The binder, a 118-residue nanobody, covered a largely hydrophobic surface on a bacterial polymerase beta nucleotidyltransferase domain-containing protein, made up of a strand near the C-terminus, the helices beside it and the start of the chain. All complexes were modeled, and the binding outcomes drawn from them were predictions, not measurements.

Target sequence: MNLLKYKKANIIVNRIIRGYKPEKVIVFGSYARGDIHQGSDLDLVIIKNTKKKFLKRMDEVLELCDGEIAVGPLIYTQEEFDRMLSEGNDFLETVVKEGIVVYER

Starting binder: QVQLQESGGGLVQPGGSLRLSCAASGFTFGMYLMSWVRQAPGEGREWVSSIIGIVSITYYADSVKGRFTIARDNVKNTLYLLMDSLKSDDTAVYYCARRLVFSGLDSWGQGTQVTVSS

Computed backbone of the complex, before any changes:
Amino acid sequence: MNLLKYKKANIIVNRIIRGYKPEKVIVFGSYARGDIHQGSDLDLVIIKNTKKKFLKRMDEVLELCDGEIAVGPLIYTQEEFDRMLSEGNDFLETVVKEGIVVYER
Amino acid sequence: QVQLQESGGGLVQPGGSLRLSCAASGFTFGMYLMSWVRQAPGEGREWVSSIIGIVSITYYADSVKGRFTIARDNVKNTLYLLMDSLKSDDTAVYYCARRLVFSGLDSWGQGTQVTVSS
Repeated sequence: MNLLKYKKANIIVNRIIRGYKPEKVIVFGSYARGDIHQGSDLDLVIIKNTKKKFLKRMDEVLELCDGEIAVGPLIYTQEEFDRMLSEGNDFLETVVKEGIVVYER
Repeated sequence: QVQLQESGGGLVQPGGSLRLSCAASGFTFGMYLMSWVRQAPGEGREWVSSIIGIVSITYYADSVKGRFTIARDNVKNTLYLLMDSLKSDDTAVYYCARRLVFSGLDSWGQGTQVTVSS
């Protein structure tokens, strides 16, 4: 059973998993809610232990995407994710409340 | 540690009803796809039902549609399977499982026996 129901989104997540090798992938936003329409972004929070700067992580992930759907990837280390949650980050609290973990290594 | 514990199984007559429960701990329950899987004697495991997301999107095997209802309580970290109109073919051990879409089933409980017998 494909959680997302959307073949193109599943292909892109698989390409990210194989090519970026993250520790965890979380889908949130419209795809997690099942509220998908034309123009919906595939919103991802990705956990990857890396020393690269935030925007360089995004570039690496976007290079694996094929451009057929809009992808909104945000990449944190596990330490960054945990720290930001402990500090009450509103965005990540929403991700935890509404997101779905679709991959864990 | 991920822990899943099923309960609520038993012996029931055809046409009867049961509610299975699965207590979950060791992970953020509401963020994961949860499934019921069953295994009849001498058979492989058969997927029964899954539930995902905060709006509780549900999926069912054709063999149980209209008879079974999957639900969850994210406050109590508990997964449920409400089984109505039970048939002898529903006799199996029922397992609660955490599933990762791109990694497969990664955690299972010990199971609870359901026996439908006249």

Numbering was sequential along each chain and followed no antibody scheme. Initially, the binder's CDR1 and CDR3 loops formed backbone hydrogen bonds with target Val101 and Val102, and binder Arg98 made a salt bridge with target Glu104. Each variant was made from, and compared with, the working design, the best one up to that point.

Y59L replaced Tyr59 in CDR2, which rested against target Met1. The predicted effect on binding was downward, and tyrosine stayed. The variant could not be placed reliably on the target; the broad ring may have covered Met1 better than leucine could.

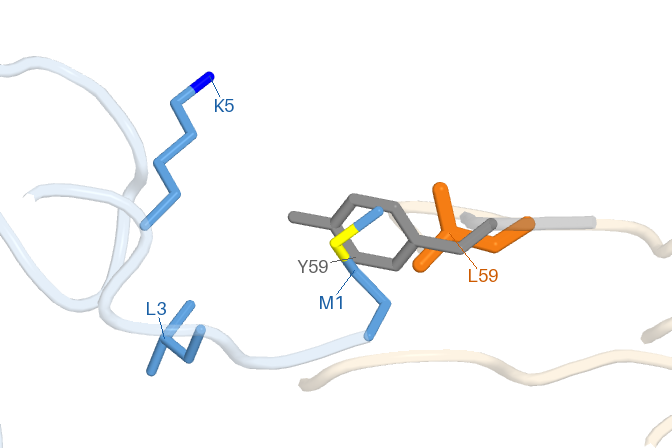
Y59L near target Met1, Leu3 and Lys5, with the old side chain gray, the new one orange and target residues blue. Throughout, dashed lines are the polar contacts of just the one model drawn; some don't hold up in repeat predictions, and the text doesn't count them.

V101I enlarged the binder's Val101 in CDR3, which touched target Leu3 and shared a backbone hydrogen bond with target Val102. After this substitution the binder was predicted to bind more tightly, and it became the working design. Ile101 kept those interactions and added packing against target Leu4 and Val102, while binder Ile52 gained contact with target Ile100. The extra carbon probably filled spare hydrophobic space.

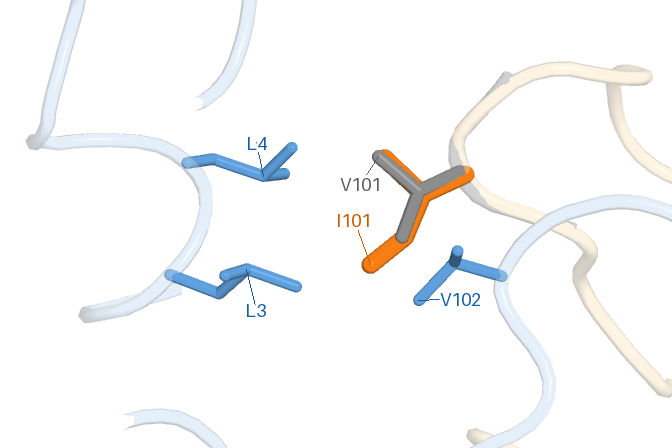
V101I with target Leu3, Leu4 and Val102.

L100Y put an aromatic ring in place of CDR3 Leu100, which lay against target Val101 and Glu104. It was computed to be a large setback and was dropped. No dependable pose emerged, perhaps because the ring was too bulky to sit against the strand.

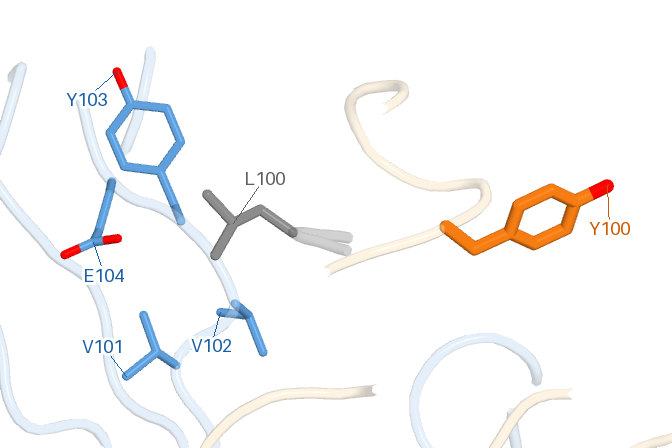
L100Y laid onto the earlier pose, beside target Val101 through Glu104.

I101L exchanged binder Ile101, in contact with target Leu3, Leu4 and Val102, for its isomer. The variant was expected to bind about as strongly, so isoleucine remained. Leu101 lost the packing against Val102 but kept the backbone bond and both leucine contacts, which apparently sufficed.

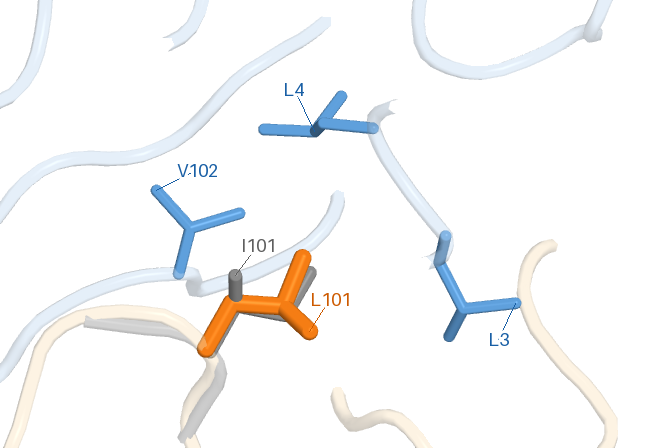
I101L with target Leu3, Leu4 and Val102.

L100W introduced tryptophan where binder Leu100 met target Val101 and Glu104. Predicted binding moved sharply downward, and leucine was retained. The model settled on no convincing complex, again suggesting too little room for a ring.

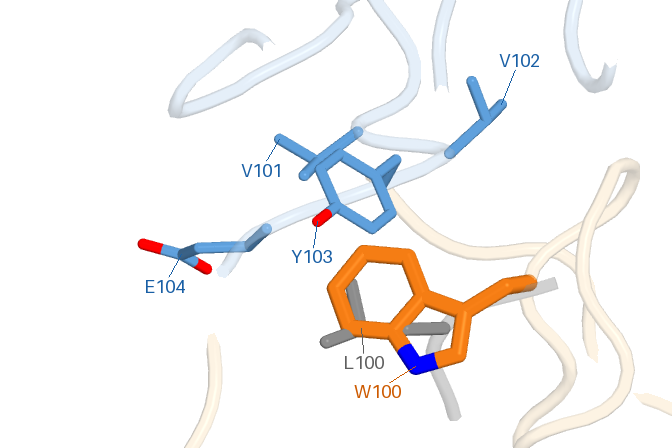
L100W beside target Val101 through Glu104.

M31W altered Met31 in CDR1, which nestled among target Ile26, Val96 and Val101 and formed a backbone hydrogen bond with that Val101. With tryptophan, the binder was predicted to bind far more loosely, and the variant was set aside. Its placement was uncertain, but the rigid indole plausibly overfilled this hydrophobic patch.

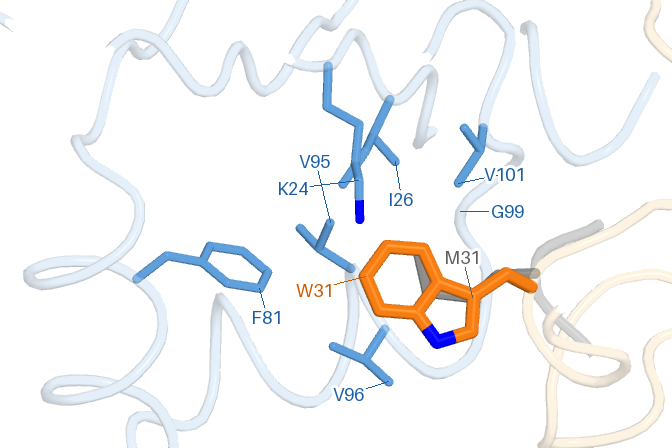
M31W among target residues including Ile26, Val96 and Val101.

L100G removed the binder side chain that covered target Val101 and Glu104. This was a major predicted setback and was not kept. No reliable pose resulted; glycine presumably gave up the packing and made CDR3 more flexible.

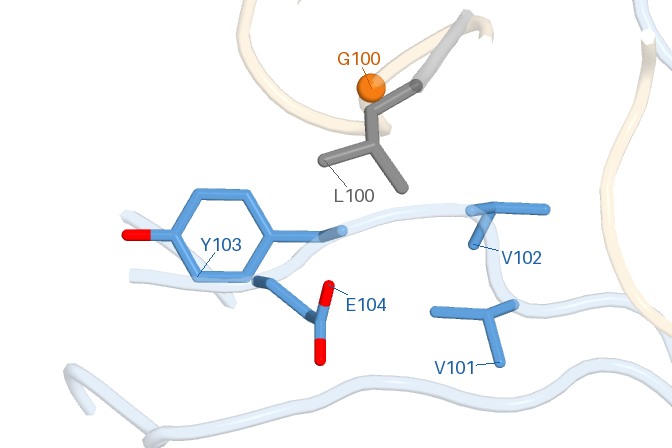
L100G laid onto the earlier pose, along target Val101 through Glu104.

M31I placed a branched residue where binder Met31 touched target Ile26, Val96 and Val101. The variant was expected to bind much less strongly, so methionine stayed. Its contacts could not be assigned with confidence. Hydrophobicity alone seemed insufficient, possibly because isoleucine is shorter and branches next to the backbone.

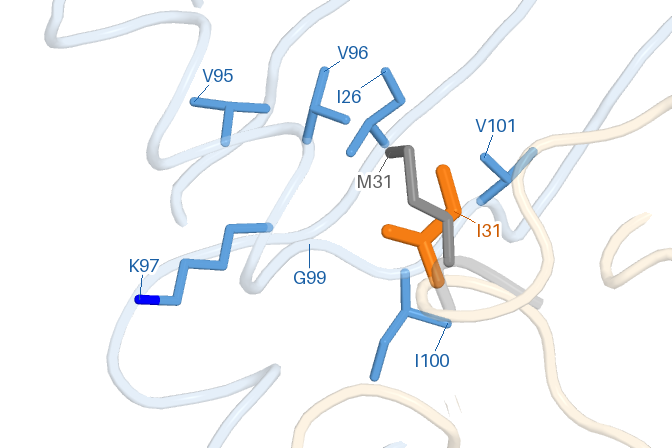
M31I laid onto the earlier pose, near target Ile26, Val96 and Val101.

F102L reduced CDR3 Phe102, which spanned target helix residues Asn10, Val13, Asn14 and Ile17 and strand residues Val102 and Tyr103, with a backbone bond to Val102. The computed direction for binding was downward, and phenylalanine was kept. The pose was poorly defined; leucine was probably too small to bridge helix and strand.

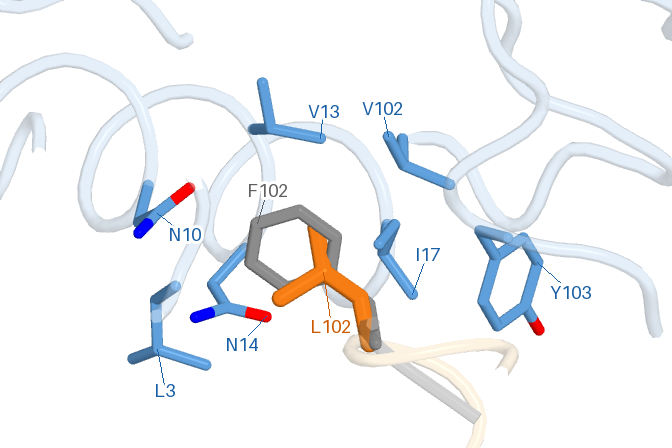
F102L with target Asn10, Val13, Asn14, Ile17, Val102 and Tyr103.

L33E put a charge at CDR1 Leu33, which had touched target Met1 and Leu3 at the start but had no stable contact in the working design. Afterward the binder was predicted to bind more tightly, and L33E was carried forward. Glu33 only grazed target Met1, but binder Met31 gained contact with target Gly99, and binder Phe102 with target Leu3. The benefit may have come indirectly, from the loops settling differently.

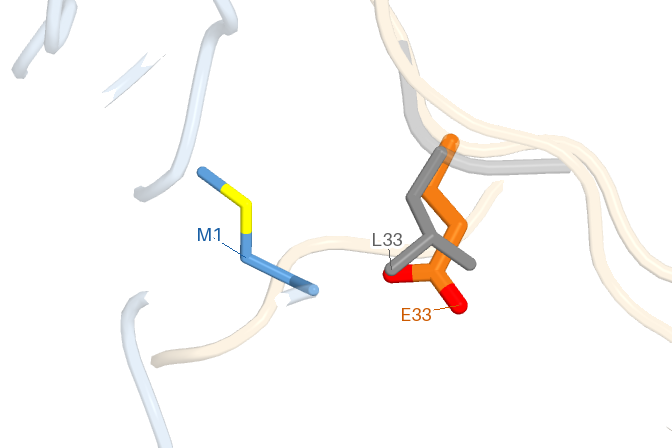
L33E beside target Met1.

M31L replaced binder Met31, now against target Ile26, Val96, Gly99 and Val101. It was a predicted setback and was discarded. Leu31 preserved the backbone bond and most of the packing but lost Ile26, suggesting that methionine's reach mattered.

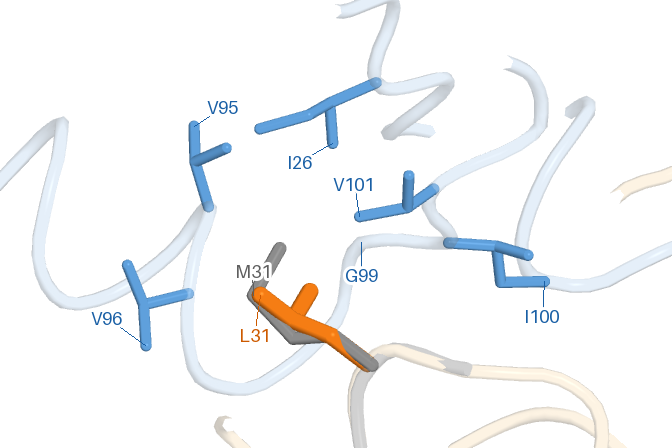
M31L with target Ile26, Val96, Gly99 and Val101.

L100G was repeated in the design carrying Glu33, where binder Leu100 lay along target Val101, Val102, Tyr103 and Glu104. The variant was computed to bind far less strongly, leaving the working design unchanged. Once more it had no trustworthy pose, consistent with a need for side-chain packing along the strand.

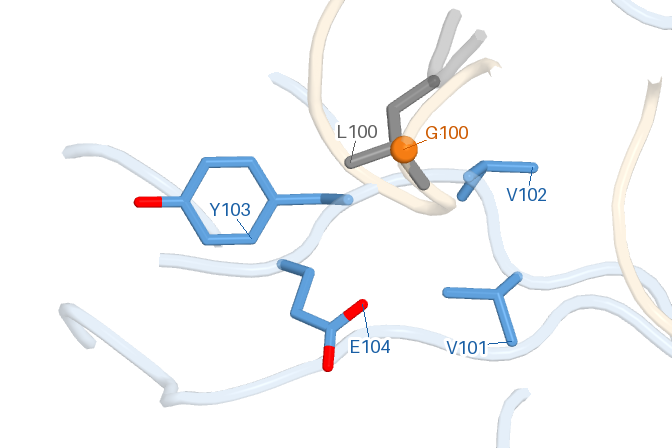
L100G overlaid on the earlier pose, with target Val101 through Glu104.

M31F brought a phenyl ring to the site where binder Met31 contacted target Ile26, Val96, Gly99 and Val101. Predicted binding went steeply downward, and the substitution was rejected. Phe31 kept the same partners and the backbone bond, so the contacts did not explain the loss.

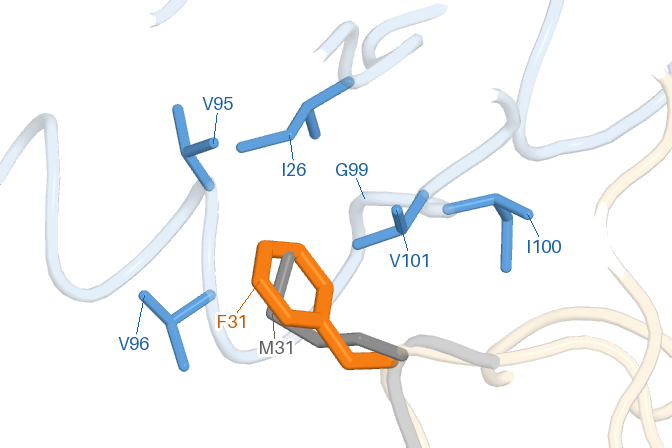
M31F with target Ile26, Val96, Gly99 and Val101.

G53W added a large side chain at CDR2 Gly53, which only brushed target Ile100. After this change the binder was expected to bind more loosely, and glycine remained. Trp53 found no lasting partner. Binder Ile54 lost contact with target Lys97, although binder Ser103 gained a hydrogen bond to the target Glu104 backbone. The bulk may have displaced CDR2.

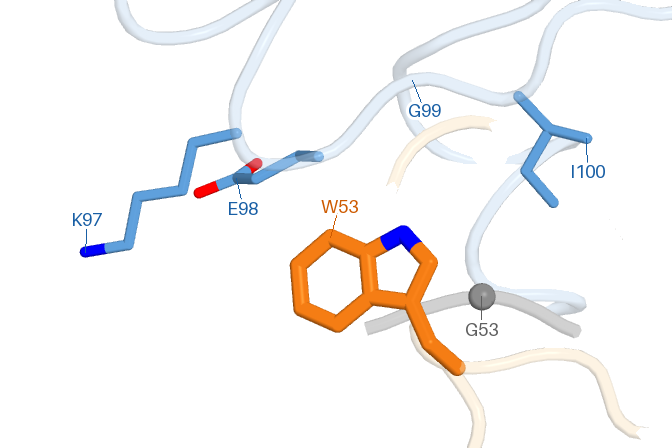
G53W near target Lys97 through Ile100.

V55N put a polar residue in place of CDR2 Val55, which had no persistent target contact. It was a predicted improvement and entered the working design. Asn55 formed a hydrogen bond with the backbone of target Arg33, an interaction unavailable to valine's side chain and the likely source of the gain.

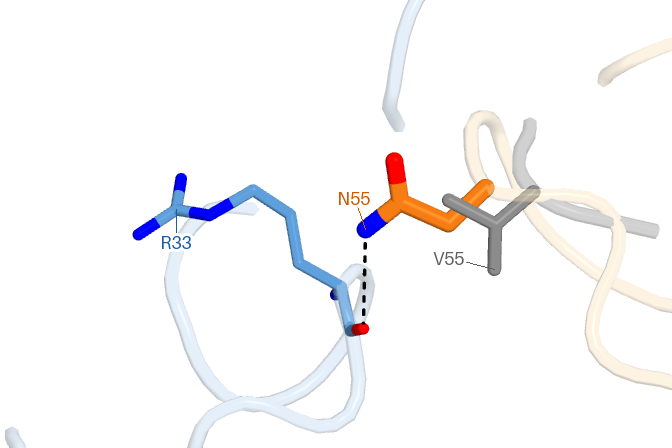
V55N beside target Arg33.

M31F was then made with Asn55 present and binder Met31 still against target Ile26, Val96, Gly99 and Val101. The variant was predicted to bind less strongly and was not adopted. Phe31 retained methionine's contacts, and binder Tyr59 gained one with target Asn2. These contacts left the decline unexplained, though a rigid ring may have fitted less comfortably than a flexible chain.

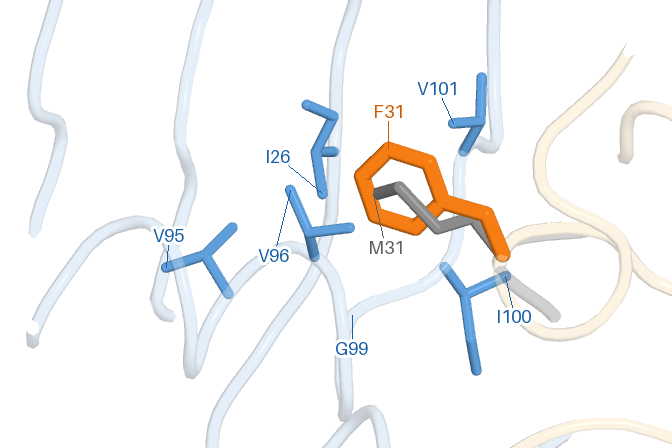
M31F among target Ile26, Val96, Gly99 and Val101.

L105V shortened CDR3 Leu105, which made no sustained contact with the target. The predicted effect on binding was upward, and the substitution was kept. Val105 did not engage the target either, so the contacts offered no explanation; an effect on loop shape was one possibility.

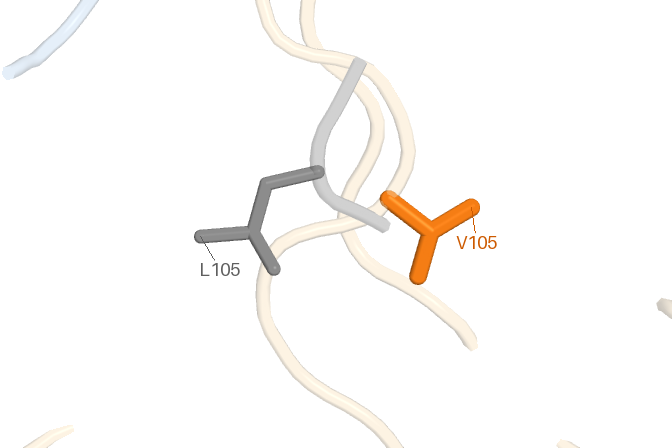
L105V, with no target residue close enough to be drawn.

I52F enlarged CDR2 Ile52, which leaned on target Ile100. After the substitution the binder was computed to bind more loosely, so isoleucine stayed. Phe52 contacted target Met1 instead, probably a poor trade of a strand residue for a more mobile chain end.

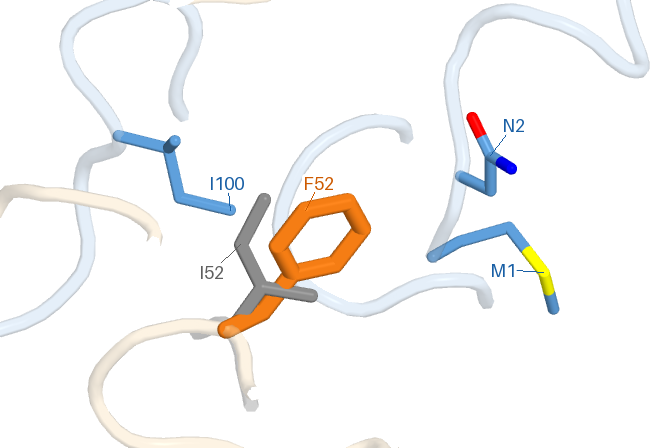
I52F with target Met1, Asn2 and Ile100.

The best design overall was L33E+V55N+V101I+L105V. Its interface was modeled with confidence, and its predicted binding was far better than that of the starting binder.

Final binder: QVQLQESGGGLVQPGGSLRLSCAASGFTFGMYEMSWVRQAPGEGREWVSSIIGINSITYYADSVKGRFTIARDNVKNTLYLLMDSLKSDDTAVYYCARRLIFSGVDSWGQGTQVTVSS

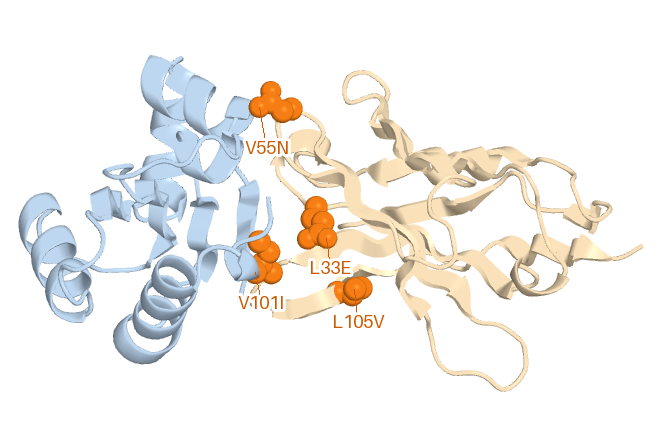
The final complex, with the target pale blue, the binder pale orange and side chains that differ from the start as orange spheres.

Taken together, the predictions favored a binder that held the backbone of target Val101 and Val102 through hydrogen bonds and surrounded that strand with closely fitted hydrophobic side chains. On the binder, this meant a long, flexible methionine at 31, leucine at 100, isoleucine or leucine at 101, and phenylalanine at 102 reaching across to the helix. Around this core they favored Ile52, Gly53 and Tyr59, an asparagine at 55 able to bond with the target backbone, and, for less evident reasons, Glu33 and Val105. Binder Tyr32 and Arg98 supplied a hydrogen bond and a salt bridge to target Glu104, while binder Asp106 placed a like charge near it; none of these was varied.

The changes most disfavored by the predictions were aromatic residues or glycine at binder position 100 and aromatic or branched residues at 31. They also argued against reducing Phe102 or Tyr59 to leucine and against adding aromatic bulk at 52 or 53.